# Reading a minibinder interface, mutation by mutation

Our target is a zinc-finger domain-containing protein from Streptomyces, possibly just one domain of it: MPCTRYRTAITAHIEGDPLPQGVTEEELVTHLTACPDCTRWSKRLRALREATDDLLRRRRSGAPAKPV

We start from this 89-residue minibinder: SPAEEEFKDAVTTLATLTKSVKKFIAEIGPENAPDVVKVIAENSPEKIKKAGEGMSLAELKAAAKKTEDATDKLMDLTMAVAKKLAAES

In silico complex, binder last:
């Protein structure tokens, strides 16, 4: 199965979207252990999501971070 | 066909990544990532998908590669911005 399909599957999985036809979670995990490029893609996506979530958390607090 | 599936996958990946990058850009402000904003504007997944209608299999294969290259560029630029902002905090 080509890396393009697995890259799509990784992206969908991280975003909570349905996996593409013909890709199971077991196949995705197996591919990630065997493919450095898809592993790097997965790590970068997670890093982007975490960076976004951290920024959003800071803005959602709304209040000054300093004590009154 | 394999070429049609490859192109469809490439567009799907670009579209989903663009959505995630837009959320990040919204939090940092687009003025902090002008090159990222430019790549998003130049590589609309909807326009790419529409341009693929009527392409031959050879053209779809070339379009899939071009779409994947745009996706890689978008990811590379976005990660560079994220790294720079983390170092400055």

The site is largely helical. Binder helix 1 runs past the target's Thr4, Arg5, Thr8, Thr11 and Glu15 and on to Leu55, Leu56 and Arg59. Binder helix 4 lies against the target's Arg7, Trp41, Arg44, Leu45 and Leu48.

The structures are predicted, and every verdict on binding is computed from them rather than measured. Each trial mutates the best design so far, which we call the reference, and is compared with it. Mutations carry forward only when they produce a new reference.

## Trial 1: E6K/D76Q

With E6K/D76Q, the complex is predicted to form less readily. Binder Glu6 only grazes target Thr4, and lysine finds no lasting contact. Binder Asp76 has a salt bridge to target Arg44, which neutral glutamine gives up. That lost charge pair is a plausible cost, though we cannot separate the two mutations.

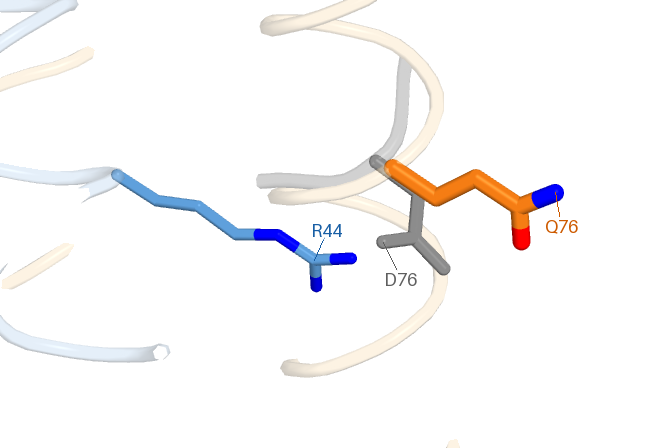
D76Q beside target Arg44, with the old side chain in gray, the new one in orange and the target in blue. The close-ups each come from a single predicted structure, whose polar contacts are dashed; the text goes by what most predictions agree on, which may be fewer bonds.

## Trial 2: E6I/A10F

For E6I/A10F, computed binding weakens relative to the reference. Binder Ile6 stays as marginal as the glutamate, while Phe10 packs against target Thr4, which alanine hardly reaches. Elsewhere contacts are traded, and binder Phe24 and Glu27 let go of target Leu48 and Leu55, respectively. Extra bulk at this polar edge apparently fails to compensate.

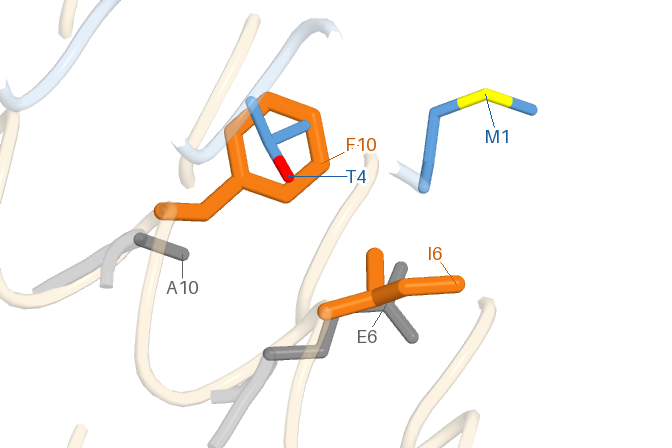
A10F and E6I with target Met1 and Thr4.

## Trial 3: T16N/E27D

T16N/E27D is predicted to be a neutral change. Binder Thr16 packs on target Thr11 and Glu15, whereas asparagine just brushes Thr11. Shortening binder Glu27 keeps target Leu56 but loses Leu55 and the bonds to Arg59. The pose shifts and new contacts form at target Thr4 and Thr52, perhaps offsetting the losses.

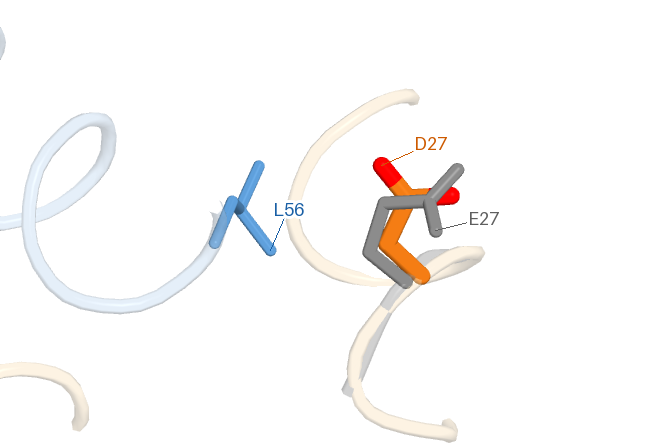
E27D near target Leu56, with the old binder laid onto the new pose.

## Trial 4: L17D/I28E

Given L17D/I28E, we expect the variant to fall far short of the reference. Binder Leu17 packs on target Trp41, and Ile28 lightly touches target Leu55. The variant has no reliable pose, so we cannot read new contacts. Putting carboxylates against hydrophobic side chains is a likely problem, since charges are costly to strip of water.

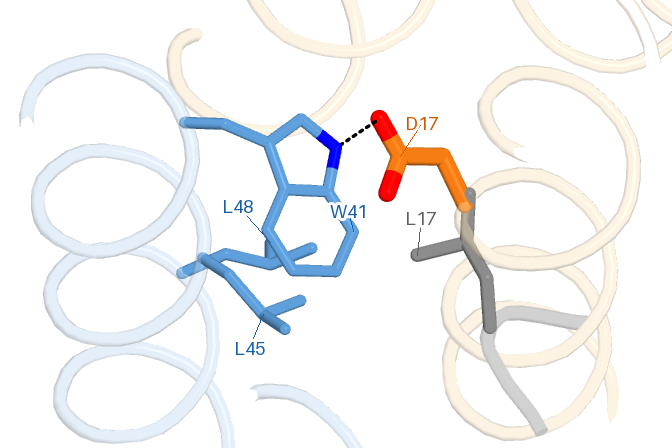
L17D with target Trp41, Leu45 and Leu48.

## Trial 5: D9H/F24Q

After D9H/F24Q, the modelled binder holds more loosely. Binder His9 touches target Thr4 and Arg5 but lacks aspartate's salt bridge to Arg5 and backbone hydrogen bond to Thr8. Binder Gln24 hydrogen-bonds to target Thr52, giving up phenylalanine's packing on Leu48 and Leu55. The pose shifts, and either loss could be responsible.

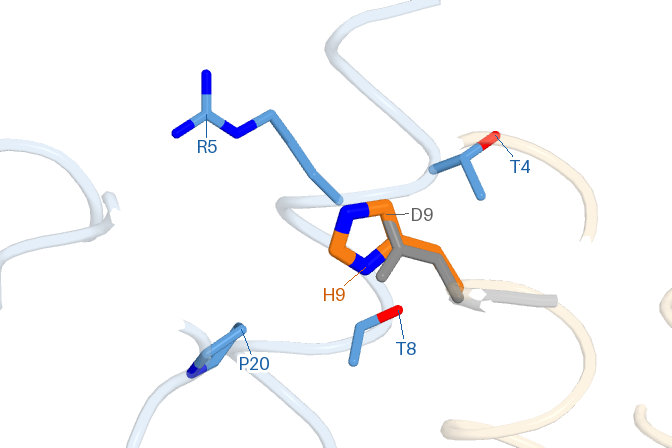
D9H with target Thr4, Arg5, Thr8 and Pro20.

## Trial 6: L17I/M75W

With L17I/M75W, the complex is predicted to form far less readily. In the reference, binder Leu17 and Met75 both touch target Trp41, and Met75 also packs on Arg44 and Leu45. No convincing pose emerges for the variant. A rigid indole may not fit where flexible methionine does, though isoleucine's branching could also contribute.

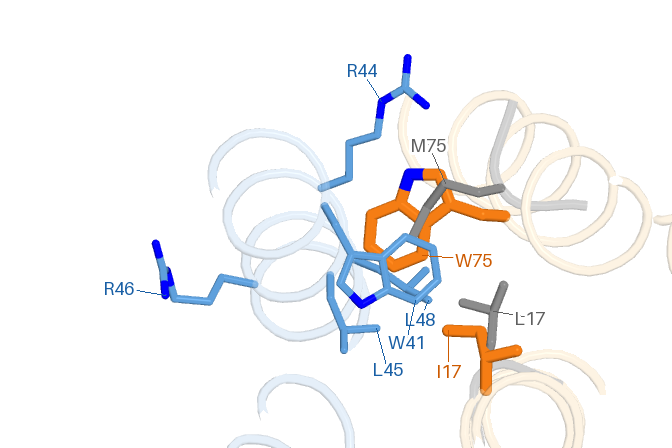
M75W and L17I with target Trp41, Arg44, Leu45, Arg46 and Leu48.

## Trial 7: D9T/A10N

D9T/A10N lowers the computed binding. Binder Asn10, like alanine, scarcely meets target Thr4. Binder Thr9 packs on Thr4 and keeps the backbone hydrogen bond to target Thr8, but cannot pair with Arg5. Binder Glu5 loses its bridge to that arginine too, which suggests that the charge pairing here matters.

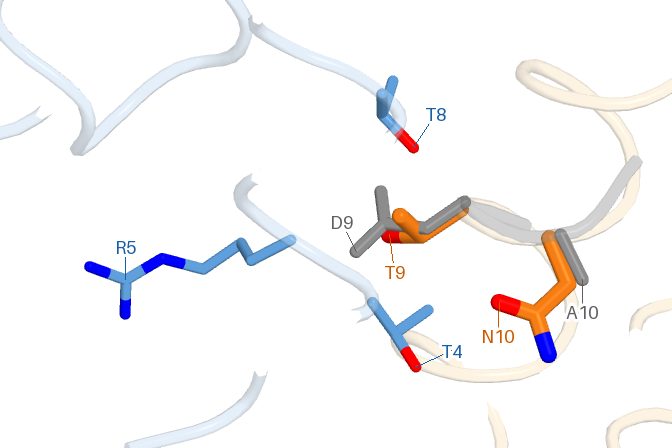
D9T and A10N with target Thr4, Arg5 and Thr8.

## Trial 8: D72Y/D76Q

D72Y/D76Q is predicted to make a worse binder. Binder Asp72 and Asp76 form salt bridges to target Arg7 and Arg44, respectively. Both bridges disappear: Tyr72 leans on Arg44, Gln76 has no stable partner, and the pose shifts. These arginines seem better served by negative charge than by an aromatic ring.

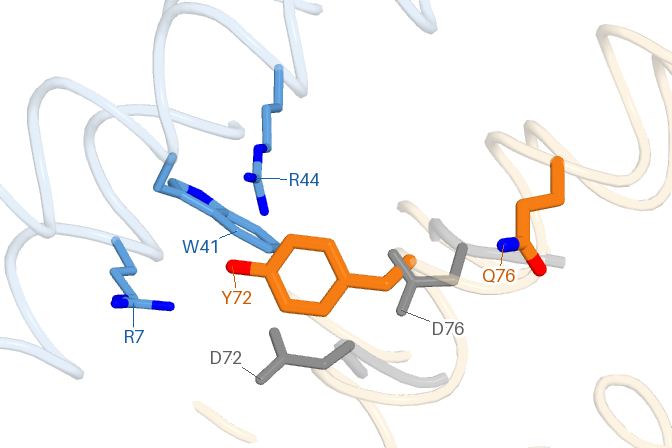
D72Y and D76Q with target Arg7, Trp41 and Arg44, with the old binder laid onto the new pose.

## Trial 9: L17A/E27Q

We expect L17A/E27Q to fall short of the reference. Binder Ala17 still touches target Trp41, with much less side chain. Binder Gln27 keeps target Leu55 and Leu56, and meets Arg59 with a hydrogen bond in place of a salt bridge. Since that bridge also vanishes in the neutral trial 3, suspicion leans toward the smaller residue at 17.

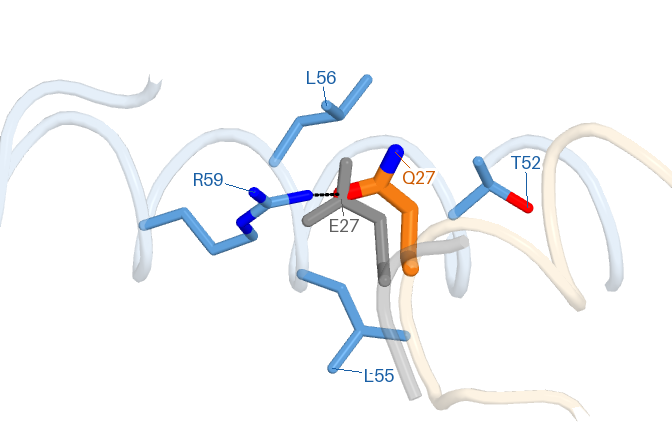
E27Q with target Thr52, Leu55, Leu56 and Arg59.

## Trial 10: F24Y/I28W

After F24Y/I28W, predicted binding is looser. Binder Tyr24 keeps target Leu48, trades Leu55 for Arg49 and Thr52, and hydrogen-bonds to Glu15. Binder Trp28 reaches target Leu48, Thr52, Leu55 and Arg59, where isoleucine only skims Leu55. Some contacts are lost elsewhere, but the contacts do not readily explain this result.

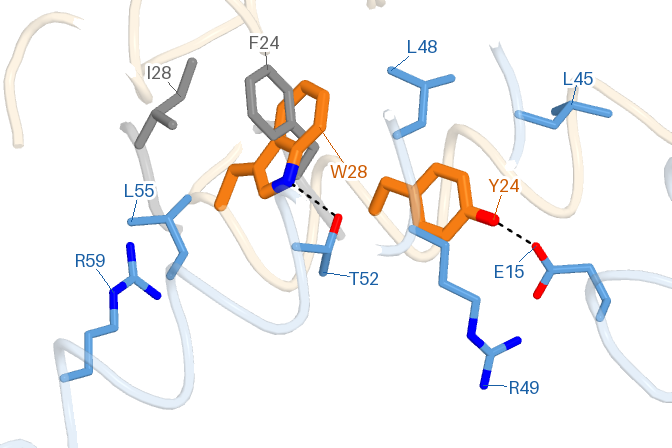
F24Y and I28W with target Glu15, Leu45, Leu48, Arg49, Thr52, Leu55 and Arg59.

## Trial 11: K23E/M75W

With K23E/M75W, the modelled complex forms far less readily. Binder Lys23 has only a glancing contact with target Thr52, while Met75 nestles among Trp41, Arg44 and Leu45. Again we get no trustworthy pose. Two different pairs containing Trp75 now behave alike, which points toward crowding at that position without isolating it.

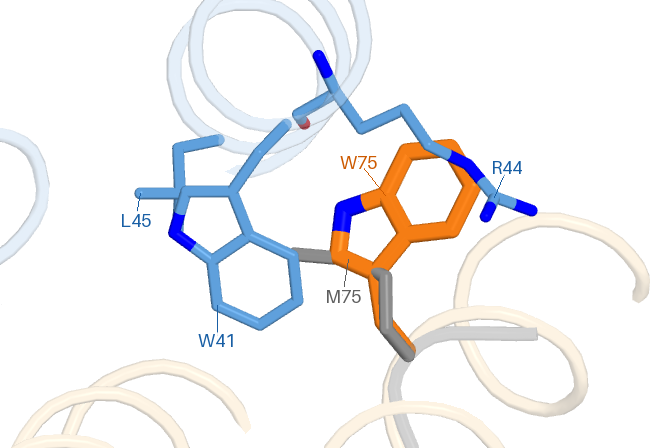
M75W with target Trp41, Arg44 and Leu45, with the variant laid onto the earlier design's pose.

## Trial 12: D72E/A82V

For D72E/A82V, computed binding improves. Binder Glu72, a methylene longer than aspartate, bridges to target Arg44 in place of Arg7. Binder Val82 packs on target Ala51 and Thr52, where alanine has no consistent contact. Longer reach and a modest hydrophobic addition may both help, even as binder Glu27 loses its bridge to target Arg59. Both mutations carry forward in the new reference.

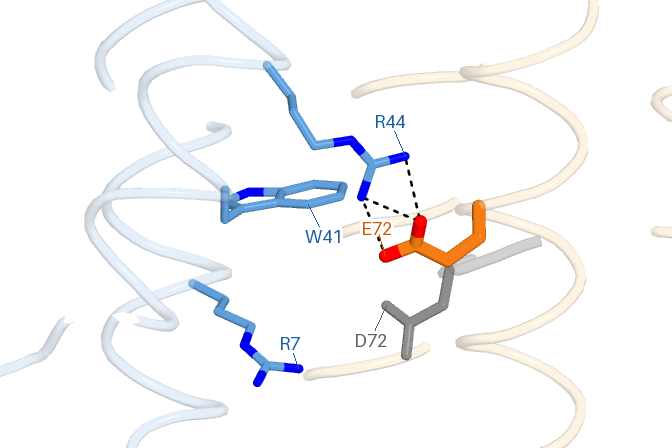
D72E with target Arg7, Trp41 and Arg44.

## Trial 13: D9Q/L85Y

D9Q/L85Y is predicted to make a much worse binder. Binder Tyr85 keeps leucine's contact with target Leu55 and adds Arg59. Binder Gln9 preserves aspartate's packing and adds a hydrogen bond to target Thr8, yet Arg5 loses its salt bridges to both binder positions 5 and 9. Hydrogen bonding seems a poor substitute for charge, though the tyrosine may share the blame.

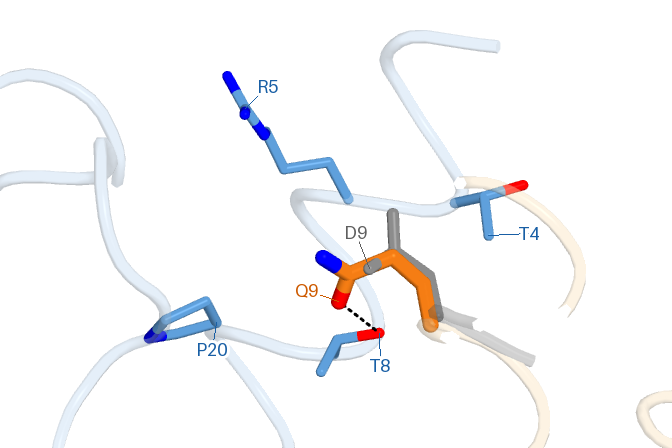
D9Q with target Thr4, Arg5, Thr8 and Pro20.

## Trial 14: E5Q/E6D

Given E5Q/E6D, we expect binding to match the reference. Binder Asp6 packs on target Thr4 as glutamate does. Binder Gln5 gives up the salt bridge to target Arg5, but Asp9 keeps its own. We can infer that Asp9 is the more important of this arginine's two partners.

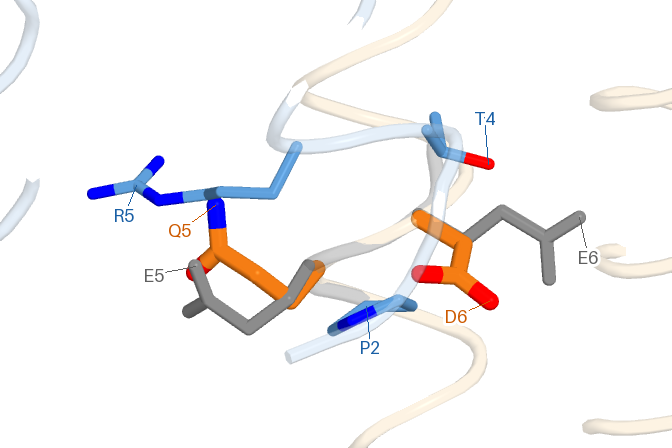
E6D and E5Q with target Pro2, Thr4 and Arg5.

## Trial 15: S20H/E27F

After S20H/E27F, the binder is predicted to hold less tightly. Binder Ser20 hydrogen-bonds to target Glu15 and Arg49; histidine merely packs on them and bonds to Thr52 instead. Binder Phe27 keeps target Leu56 and adds Arg59, but lacks the bridge that Glu27 makes to Arg60 in this reference. The larger rings may not repay the lost polar pairings.

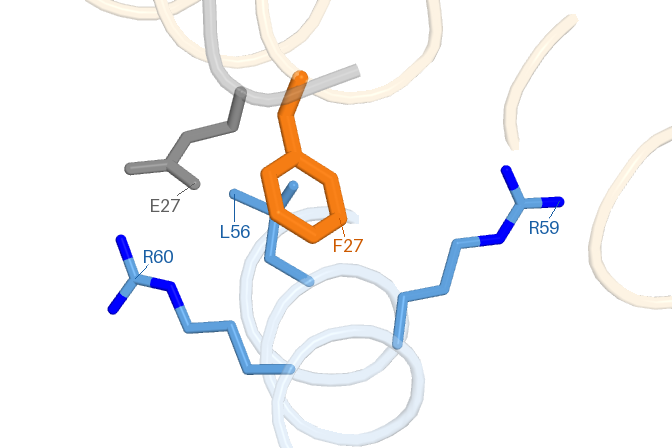
E27F with target Leu56, Arg59 and Arg60.

## Trial 16: D9T/S89W

With D9T/S89W, the complex is predicted to form much less readily. Binder Trp89 lies on target Leu55 and Arg59, where serine has no regular contact. Binder Thr9 keeps target Thr4 and Thr8, but both salt bridges to Arg5 go, as in trial 7. The drop is larger here, so the tryptophan or the changed reference may add to the cost.

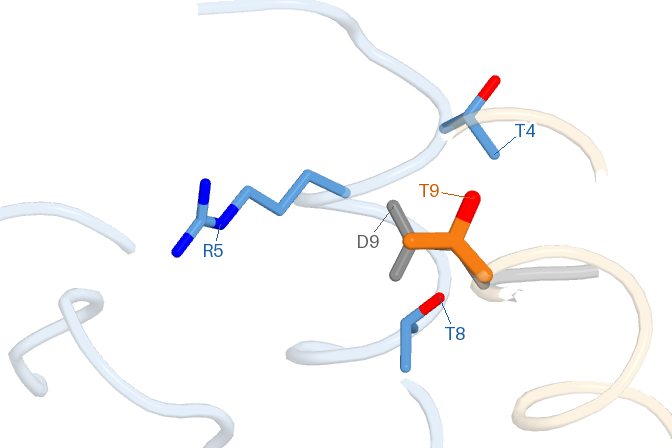
D9T with target Thr4, Arg5 and Thr8.

## Trial 17: M75I/A86E

M75I/A86E strengthens the computed binding. Binder Ile75 keeps methionine's contacts with target Trp41, Arg44 and Leu45 and adds Leu48, while binder Leu17 gains target Thr11 and Leu45. Binder Glu86 forms a salt bridge to target Arg58, where alanine only brushes Leu55. Snugger packing and the new charge pair could each contribute. Both mutations join the reference.

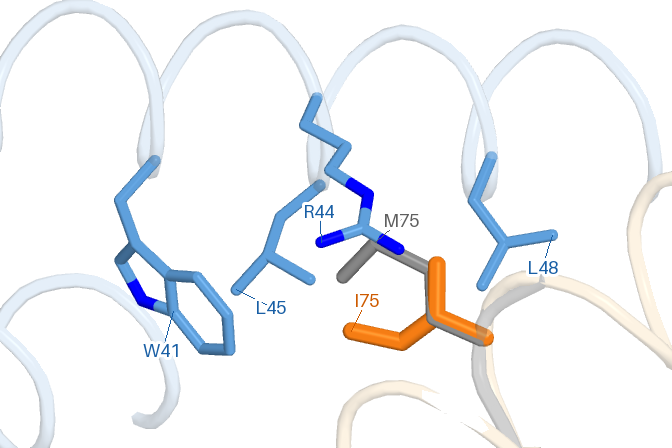
M75I with target Trp41, Arg44, Leu45 and Leu48.

## Trial 18: E72D/I75M

Given E72D/I75M, we expect weaker binding than the reference. Here binder Glu72 bridges both target Arg7 and Arg44, and aspartate keeps only Arg7. Binder Met75 gives up target Leu48, the pose shifts, and binder Leu17 loses target Thr11 and Leu45. Since Val82 and Glu86 stay in place, this reversal supports Glu72 and Ile75 as a pair without dividing the credit.

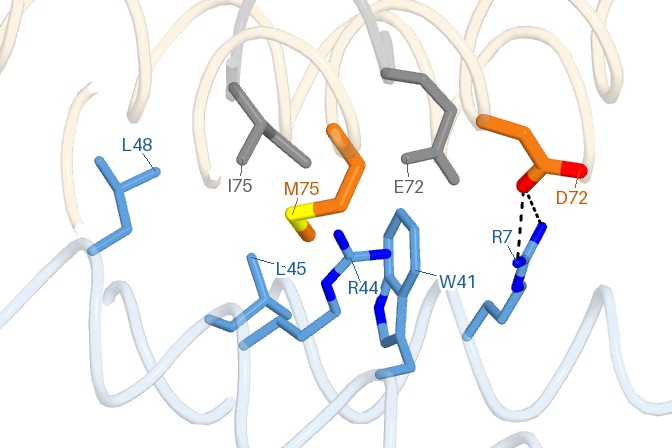
I75M and E72D with target Arg7, Trp41, Arg44, Leu45 and Leu48.

## The best design

The best design comes from trial 17 and carries D72E/M75I/A82V/A86E: SPAEEEFKDAVTTLATLTKSVKKFIAEIGPENAPDVVKVIAENSPEKIKKAGEGMSLAELKAAAKKTEDATEKLIDLTMAVVKKLEAES

All four mutations lie in helix 4. The design is predicted to bind far better than the starting one, and its interface is modelled with confidence.

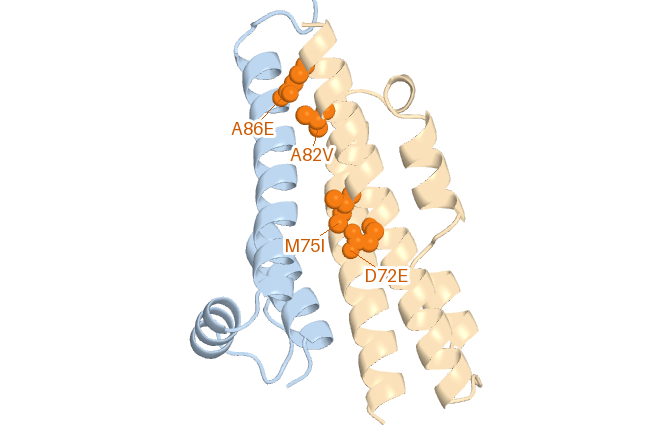
The whole final complex, with the target in pale blue, the binder in pale orange and the side chains that differ from the start as orange spheres.

## What this target wants

The predictions favor a compact hydrophobic center surrounded by acids that reach the target's arginines, though paired mutations make each position's role an inference.

At the center, they favor binder Ile75 against target Trp41, Arg44, Leu45 and Leu48, with binder Leu17 alongside. Binder Met79, Val82, Phe24 and Leu85 extend this packing toward target Ala51, Thr52 and Leu55.

Around it, they favor binder Asp9 for target Arg5, Glu72 for Arg7 and Arg44, Asp76 for Arg44, and Glu86 for Arg58. A small hydrogen-bonding side chain, binder Ser20, suits target Glu15 and Arg49. Binder positions 5, 6, 16 and 27 appear to tolerate some conservative changes.

They argue against removing the charge at binder positions 9, 72 or 76, putting an acid or alanine at 17, and crowding 75 with tryptophan. Nor do they reward new aromatic bulk at 10, 27, 28, 85 or 89: each such variant adds contacts, yet is predicted to bind more weakly.